The starting design was a 94-residue helical minibinder set against the addiction module toxin RelE from Desulfovibrio. All structures and binding outcomes here are computed predictions, and none comes from an experiment.

The target sequence: MPNNTQRFILRRTQADAWLIRDNKDGSVVCFVHKGCRAPKKTQAMVNVMLDALNAAVQLQRTKENAQC

The starting design: SSKELEKVMRRVDGPEVRRKLREIIKKNPDLEEQLLMMLQVLANMKDKKLAIEMNKAVVSSVEKKGMASPEKMKVLKEIMDLANKPVEEALAAQ

A model of the two together, with the target as the first chain:
């Protein structure tokens, strides 16, 4: 269902970087280069960040729905 | 990268906060990407109160998942507190 789409989505750019986009308005929340130093750690942290962002917004959405 | 961090760091209110953040990253270069993400969240999200809570949620998740040592978690929490502080102060002033 369209309303179940995650608020924040992860995209890989042509420049070998990650961006997190807010689906609500299409804006870029953050942009992270893959990084030469620790690319696996960078990707793992980006995934944790993405999950945490979506979980926090989902909790807010649930709270708002319960009040209605 | 260091260049991208400096771009977003210039948007942080408070030269003392910027100085402290630079000192911490110099000692902990492995946390540069996390600081960059936090500062971008604060700068780019329209809902600044939500941005603050998002940064807190990320740090809590890193700790809960055991992705960093207790010593590294202490540094990460300090970075988060410093990054959020100017935005919290700006909201309180409204």
């Amino acid at each position: 269902m369209p309303n179940n789409t995650q608020r924040f989505i992860l995209r890989r750019t042509q420049a070998d970087a990650w961006l997190i986009r807010d689906n609500k308005d299409g804006s870029v929340v953050c942009f992270v280069h893959k990084g030469c130093r620790a690319p696996k750690k960078t990707q793992a942290m980006v995934n944790v960040m993405l999950d945490a962002l979506n979980a926090a917004v989902q909790l807010q959405r649930t709270k708002e729905n319960a009040q209605c | 990268s260091s260049k991208e961090l400096e771009k977003v760091m210039r948007r942080v209110d408070g030269p003392e906060v910027r100085r402290k953040l630079r000192e911490i990253i110099k000692k902990n270069p492995d946390l540069e990407e996390q600081l960059l993400m936090m500062l971008q969240v604060l700068a780019n999200m329209k809902d600044k109160k939500l941005a603050i809570e998002m940064n807190k949620a990320v740090v809590s998740s890193v700790e809960k998942k055991g992705m960093a040592s207790p010593e590294k978690m202490k540094v990460l929490k300090e970075i988060m507190d410093l990054a959020n502080k100017p935005v919290e102060e700006a909201l309180a002033a409204q």

The binder's third helix lay along a target strand, where binder Q40 and N44 hydrogen-bonded to the backbone of target F31 and V29, respectively. Binder M37 reached between that strand and a target helix. From the binder's fourth helix, M54, V58, V62 and K65 met a hydrophobic stripe on the target helix, made of M45, V48, M49 and L53. Each trial mutated the baseline, meaning the best binder up to that point.

Trial 1 made the mutation K65R, and the binder was predicted to stick to the target about as well as the baseline. Arginine kept lysine's contact with target V48 and added a salt bridge to target D51. Exposed charge pairs compete with water, which may be why this one earned nothing.

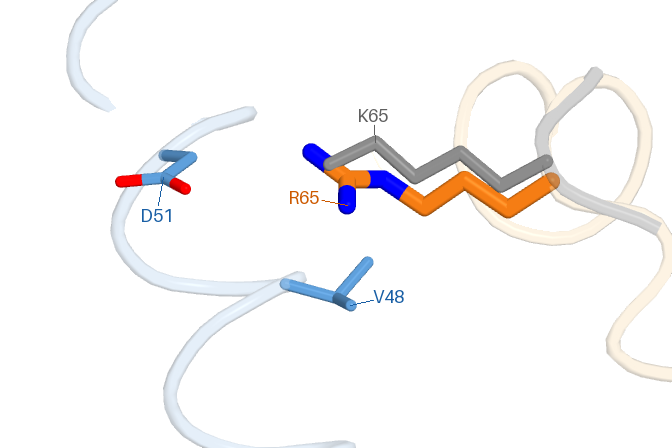
K65R beside target V48 and D51, with the old side chain in gray, the new one in orange and target residues in blue. In every panel, a dashed line is a polar contact in that particular model; some don't hold up in repeat predictions, and the text doesn't count them.

In trial 2, the L36V variant was modelled to be about as good a binder as the baseline. This third-helix leucine only grazed target F31, and the shorter valine had no lasting contact, so there was apparently little to lose.

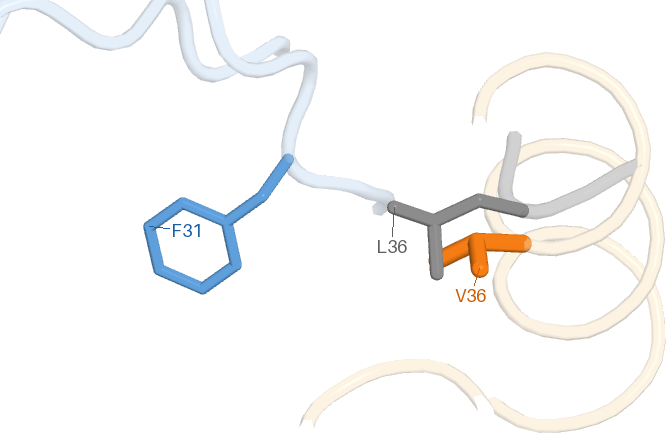
L36V with target F31.

Trial 3 tried Q40Y, which the model said likely diminished binding. Glutamine had rested against target C30 and F31 while hydrogen-bonding to the F31 backbone. The tyrosine variant could not be placed reliably, but a bulky ring is plausibly a poor substitute for a slender amide beside a strand.

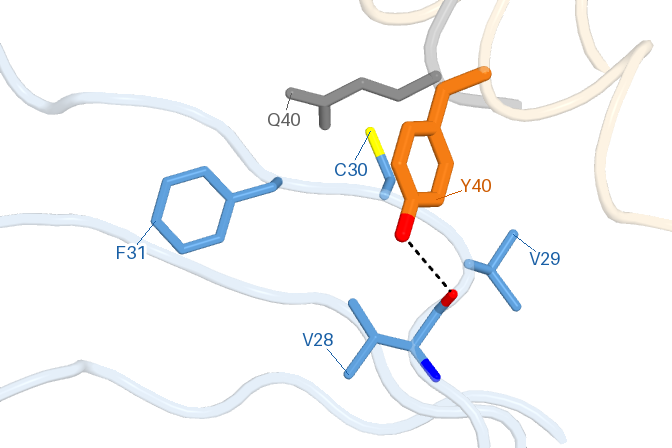
Q40Y with target V28, V29, C30 and F31.

Trial 4 paired Q40N with M67I and weakened the predicted association. The resulting pose was too uncertain to show what became of the bond to target F31, or of binder M67's contacts with target A44 and V48. Asparagine keeps the amide but is a carbon shorter and may not reach, though this trial alone could not separate the mutations.

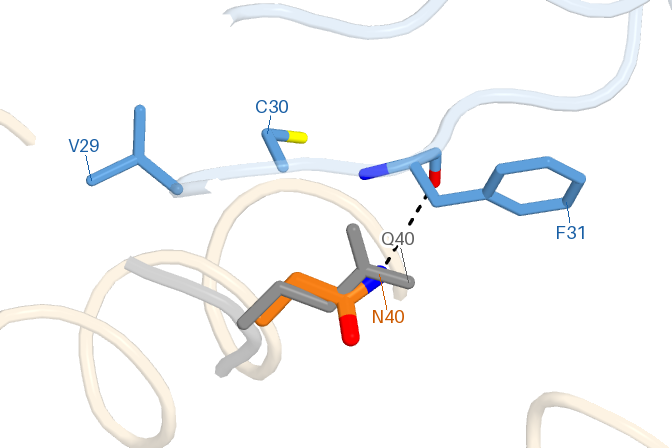
Q40N with target V29, C30 and F31.

According to the structural model, L50Y in trial 5 left binding essentially unaffected. In the fourth helix, leucine had just brushed target V57, whereas tyrosine met target F8 and A56 and hydrogen-bonded to the backbone of target L53 and V57. Other contacts shifted too, with binder V41 losing target V29, and the gains and losses may have cancelled.

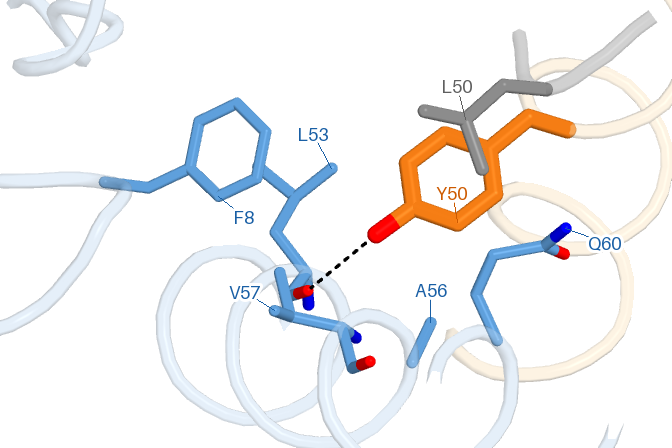
L50Y with target F8, L53, A56, V57 and Q60.

The binder bearing M37W, in trial 6, was expected to hold the target about as well as the baseline. Tryptophan retained methionine's contacts with target V32, M45 and M49 and added V46, while binder Q40 stopped resting against target F31. This hydrophobic patch seemed to accept a big ring without rewarding it.

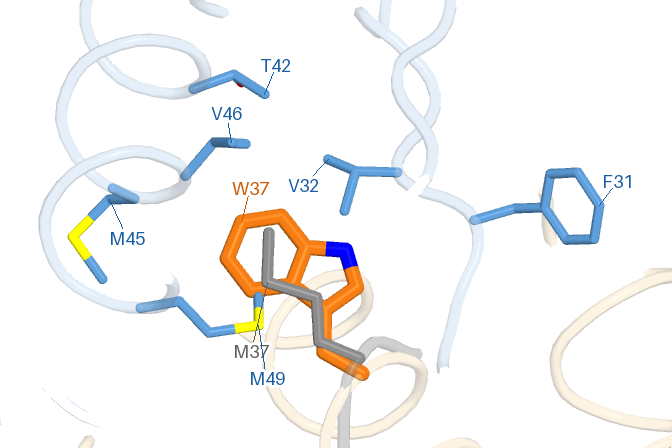
M37W with target V32, M45, V46 and M49.

Trial 7's variant, N44W with M67L, was computed to be roughly the baseline's equal. Tryptophan gave up the hydrogen bond to the target V29 backbone and spread along the strand from V28 to F31, perhaps making up the loss with buried surface. Leucine kept target V48 but let go of A44.

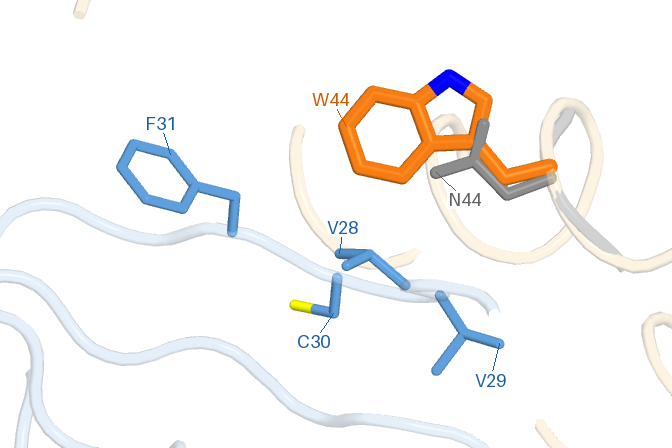
N44W with target V28, V29, C30 and F31.

From what the model said, P29D in trial 8 likely had no effect on binding. The third-helix proline had no consistent contact, and aspartate only skimmed target R37. The opposite charges presumably met too loosely to matter.

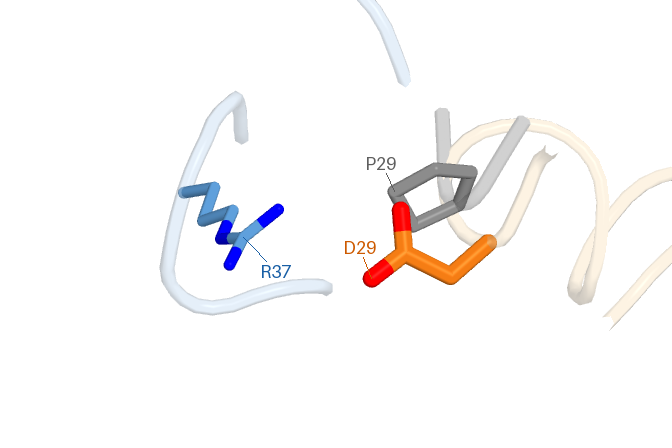
P29D with target R37.

In trial 9, M37F did not appreciably alter the predicted association. Phenylalanine kept target M49 but exchanged target V32 and M45 for C30 and L53. With methionine, tryptophan and phenylalanine faring alike, a large hydrophobic side chain seemed to serve here whatever its exact shape.

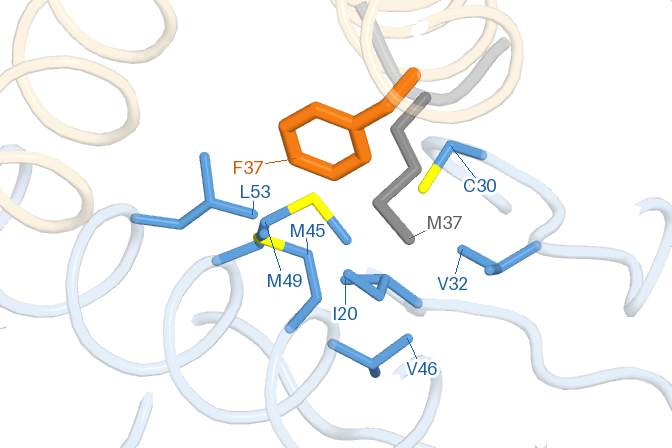
M37F with target C30, V32, M45, M49 and L53.

Trial 10 introduced Q40M, which decreased binding in the model. No dependable pose emerged to compare with glutamine's hold on target C30 and F31. Methionine has similar length and flexibility but no amide, which pointed to the backbone hydrogen bond as the thing being missed.

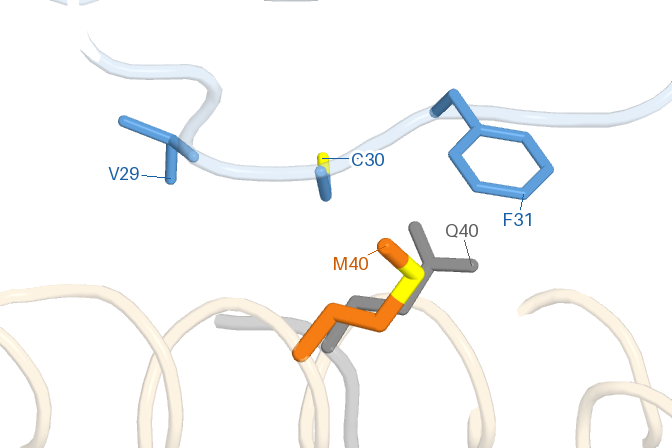
Q40M with target V29, C30 and F31.

With M67I alone, in trial 11, the binder was predicted to stick about as well as the baseline. This loop residue lost target A44 and stayed against V48. Since isoleucine was tolerated by itself, Q40N was the likelier cause of the decline in trial 4.

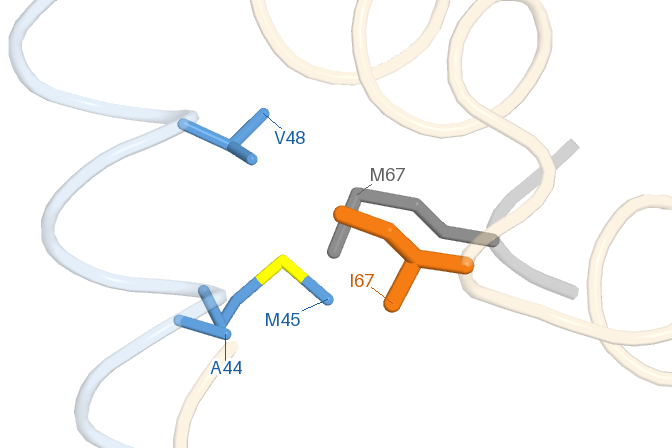
M67I with target A44, M45 and V48.

The V41S variant of trial 12 was, by prediction, about as good a binder as the baseline. Valine had leaned on target V29 from the third helix, while the small, polar serine made only glancing contact with target V29 and M49. Binder M45 picked up target L53 and binder L50 picked up target F8, possibly compensating.

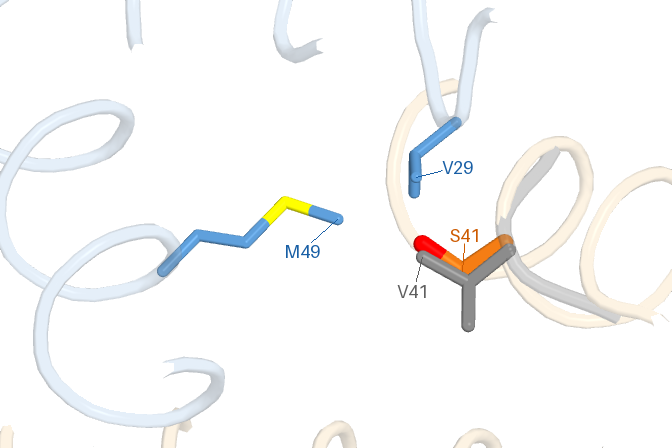
V41S with target V29 and M49.

Trial 13 combined M37W and Q40L, and the model indicated that binding likely fell sharply. The original residues had engaged both the target strand and the helix, but the variant had no trustworthy placement. M37W alone had been tolerated, so suspicion fell on leucine, whose side chain cannot hydrogen-bond to target F31. The mutations may also have been worse in combination.

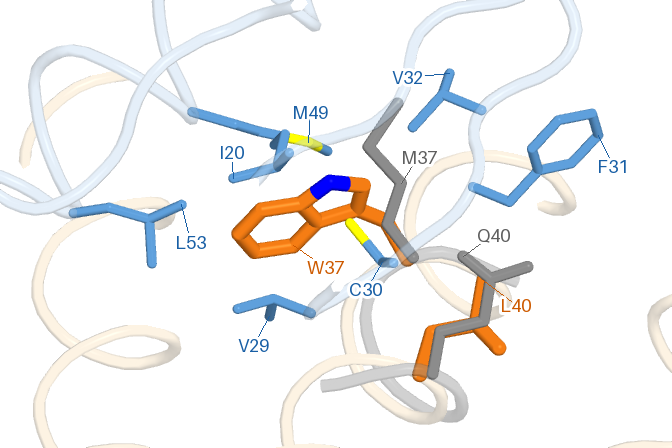
M37W and Q40L with target V29, C30, F31, V32, M49 and L53.

In trial 14, V58F greatly strengthened the predicted association and became the new baseline. Valine had reached only target M49 from the fourth helix, whereas phenylalanine covered target M45, V48 and M49. Flexible methionines mould well around aromatic rings, and this ring probably filled space that valine had left open. Binder V62 lost target M45, while binder E33 gained target T42 and binder M37 gained target C30.

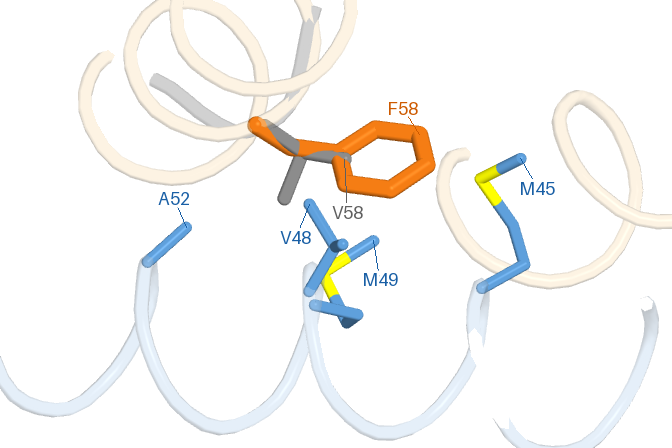
V58F with target M45, V48, M49 and A52.

Trial 15 added Q40I to that baseline and decreased the modelled binding. Isoleucine still lay against target C30 and F31, but the hydrogen bond to the F31 backbone was gone, as was the one from binder N44 to target V29. New hydrophobic contacts elsewhere did not make up the difference, suggesting that glutamine helped hold the third helix in position along the strand.

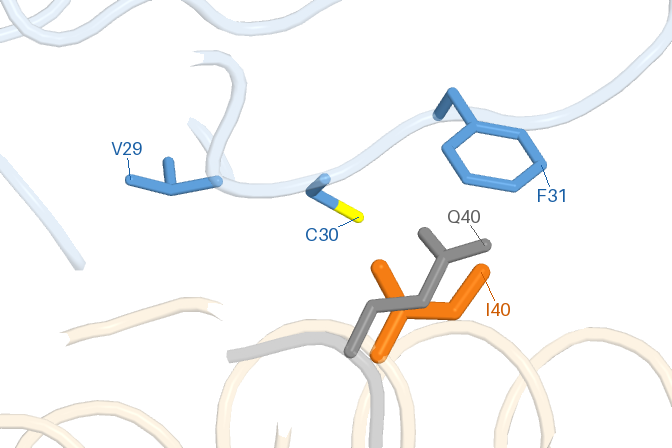
Q40I with target V29, C30 and F31.

The binder bearing S61K, in trial 16, was predicted to stick better than the baseline, and the mutation was carried forward alongside V58F. Serine had scarcely reached target V48, while lysine extended from the fourth helix to lie against target D51 and A52. Either its longer carbon chain or its positive charge near the aspartate could have helped.

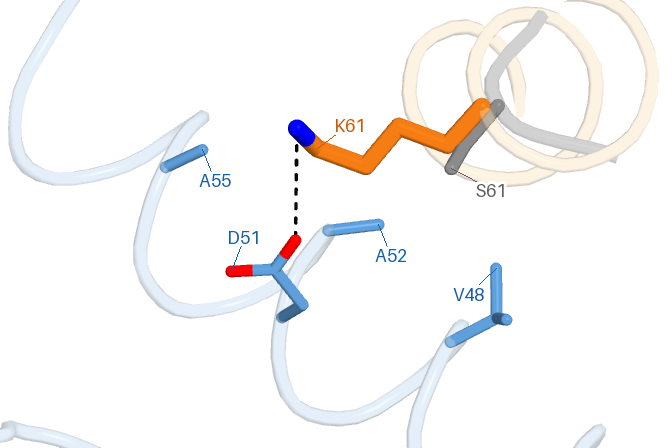
S61K with target V48, D51, A52 and A55.

Trial 17's variant, E4N with M54A, was a better predicted binder, and both mutations joined the baseline. In the first helix, asparagine hydrogen-bonded to target H33, which glutamate had simply rested against. Alanine kept target L53 but gave up methionine's contacts with target F8 and A56.

Nearby, binder M45 gained target L53, binder L50 gained target V57, and binder D47 formed a hydrogen bond to target Q60. A smaller residue at position 54 may have let this region settle closer, but neither mutation was tried alone, so the credit belonged to the pair.

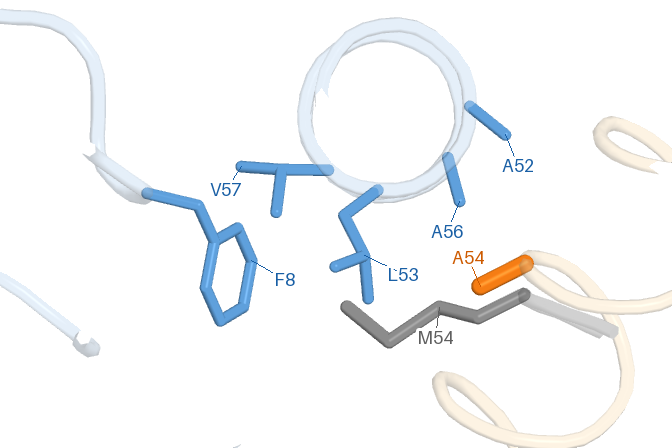
M54A with target F8, A52, L53, A56 and V57.

According to the model, M67V in trial 18 left binding about where it was, and the baseline kept its methionine. That side chain had touched target A44, M45 and V48, whereas valine held none of them steadily. As with isoleucine earlier, the result suggested that this loop position contributed little.

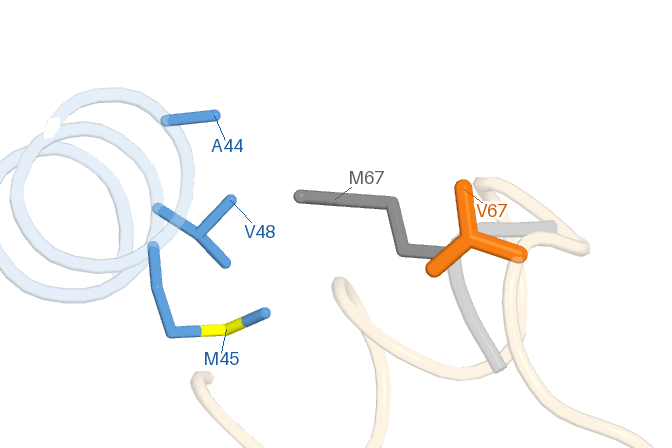
M67V with target A44, M45 and V48.

In trial 19, the K61L binder was expected to stick about as well as the baseline, so lysine stayed. Leucine preserved the contacts with target D51 and A52 and added V48. Because an uncharged residue did as well, lysine's advantage over serine probably came more from reach than from charge.

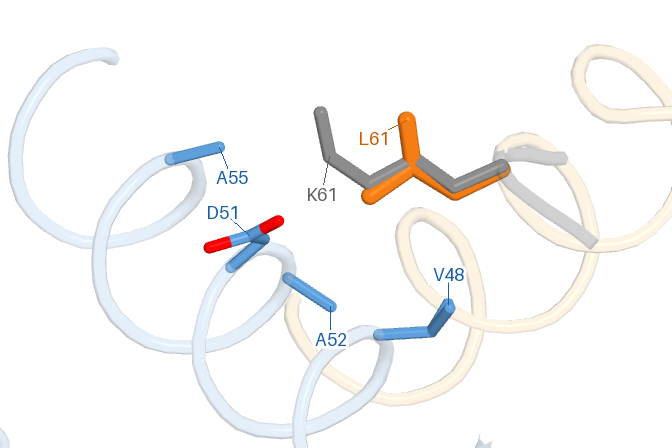
K61L with target V48, D51, A52 and A55.

The best design overall came from trial 17. It carried E4N, M54A, V58F and S61K, and was predicted to bind far better than the start.

Its sequence: SSKNLEKVMRRVDGPEVRRKLREIIKKNPDLEEQLLMMLQVLANMKDKKLAIEANKAFVSKVEKKGMASPEKMKVLKEIMDLANKPVEEALAAQ

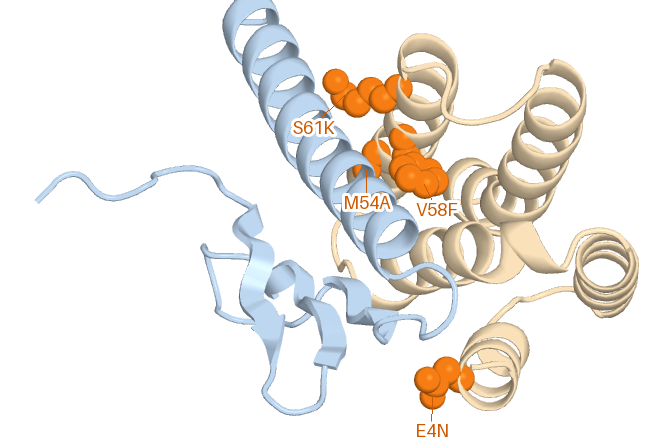
The whole final complex, with the target in pale blue, the binder in pale orange and the side chains that differ from the start as orange spheres.

The predictions favored a binder that met RelE's helix with hydrophobic bulk and its strand with a well-placed amide. Along the helix, that meant phenylalanine at binder position 58, covering target M45, V48 and M49, and a side chain at 61 long enough to reach target D51 and A52, whether lysine or leucine. Binder position 37 bridged helix and strand about equally well with methionine or a large aromatic. Asparagine at 4 and alanine at 54 were favored together, while the changes tried at binder positions 29, 36, 41, 50, 65 and 67 made little difference, even when they added contacts.

Along the strand, the predictions favored glutamine at binder position 40, apparently for having both the length and the amide to bond with the backbone of target F31. Replacing it was the change to avoid, since every variant without it, alone or with a second mutation, was predicted to bind worse.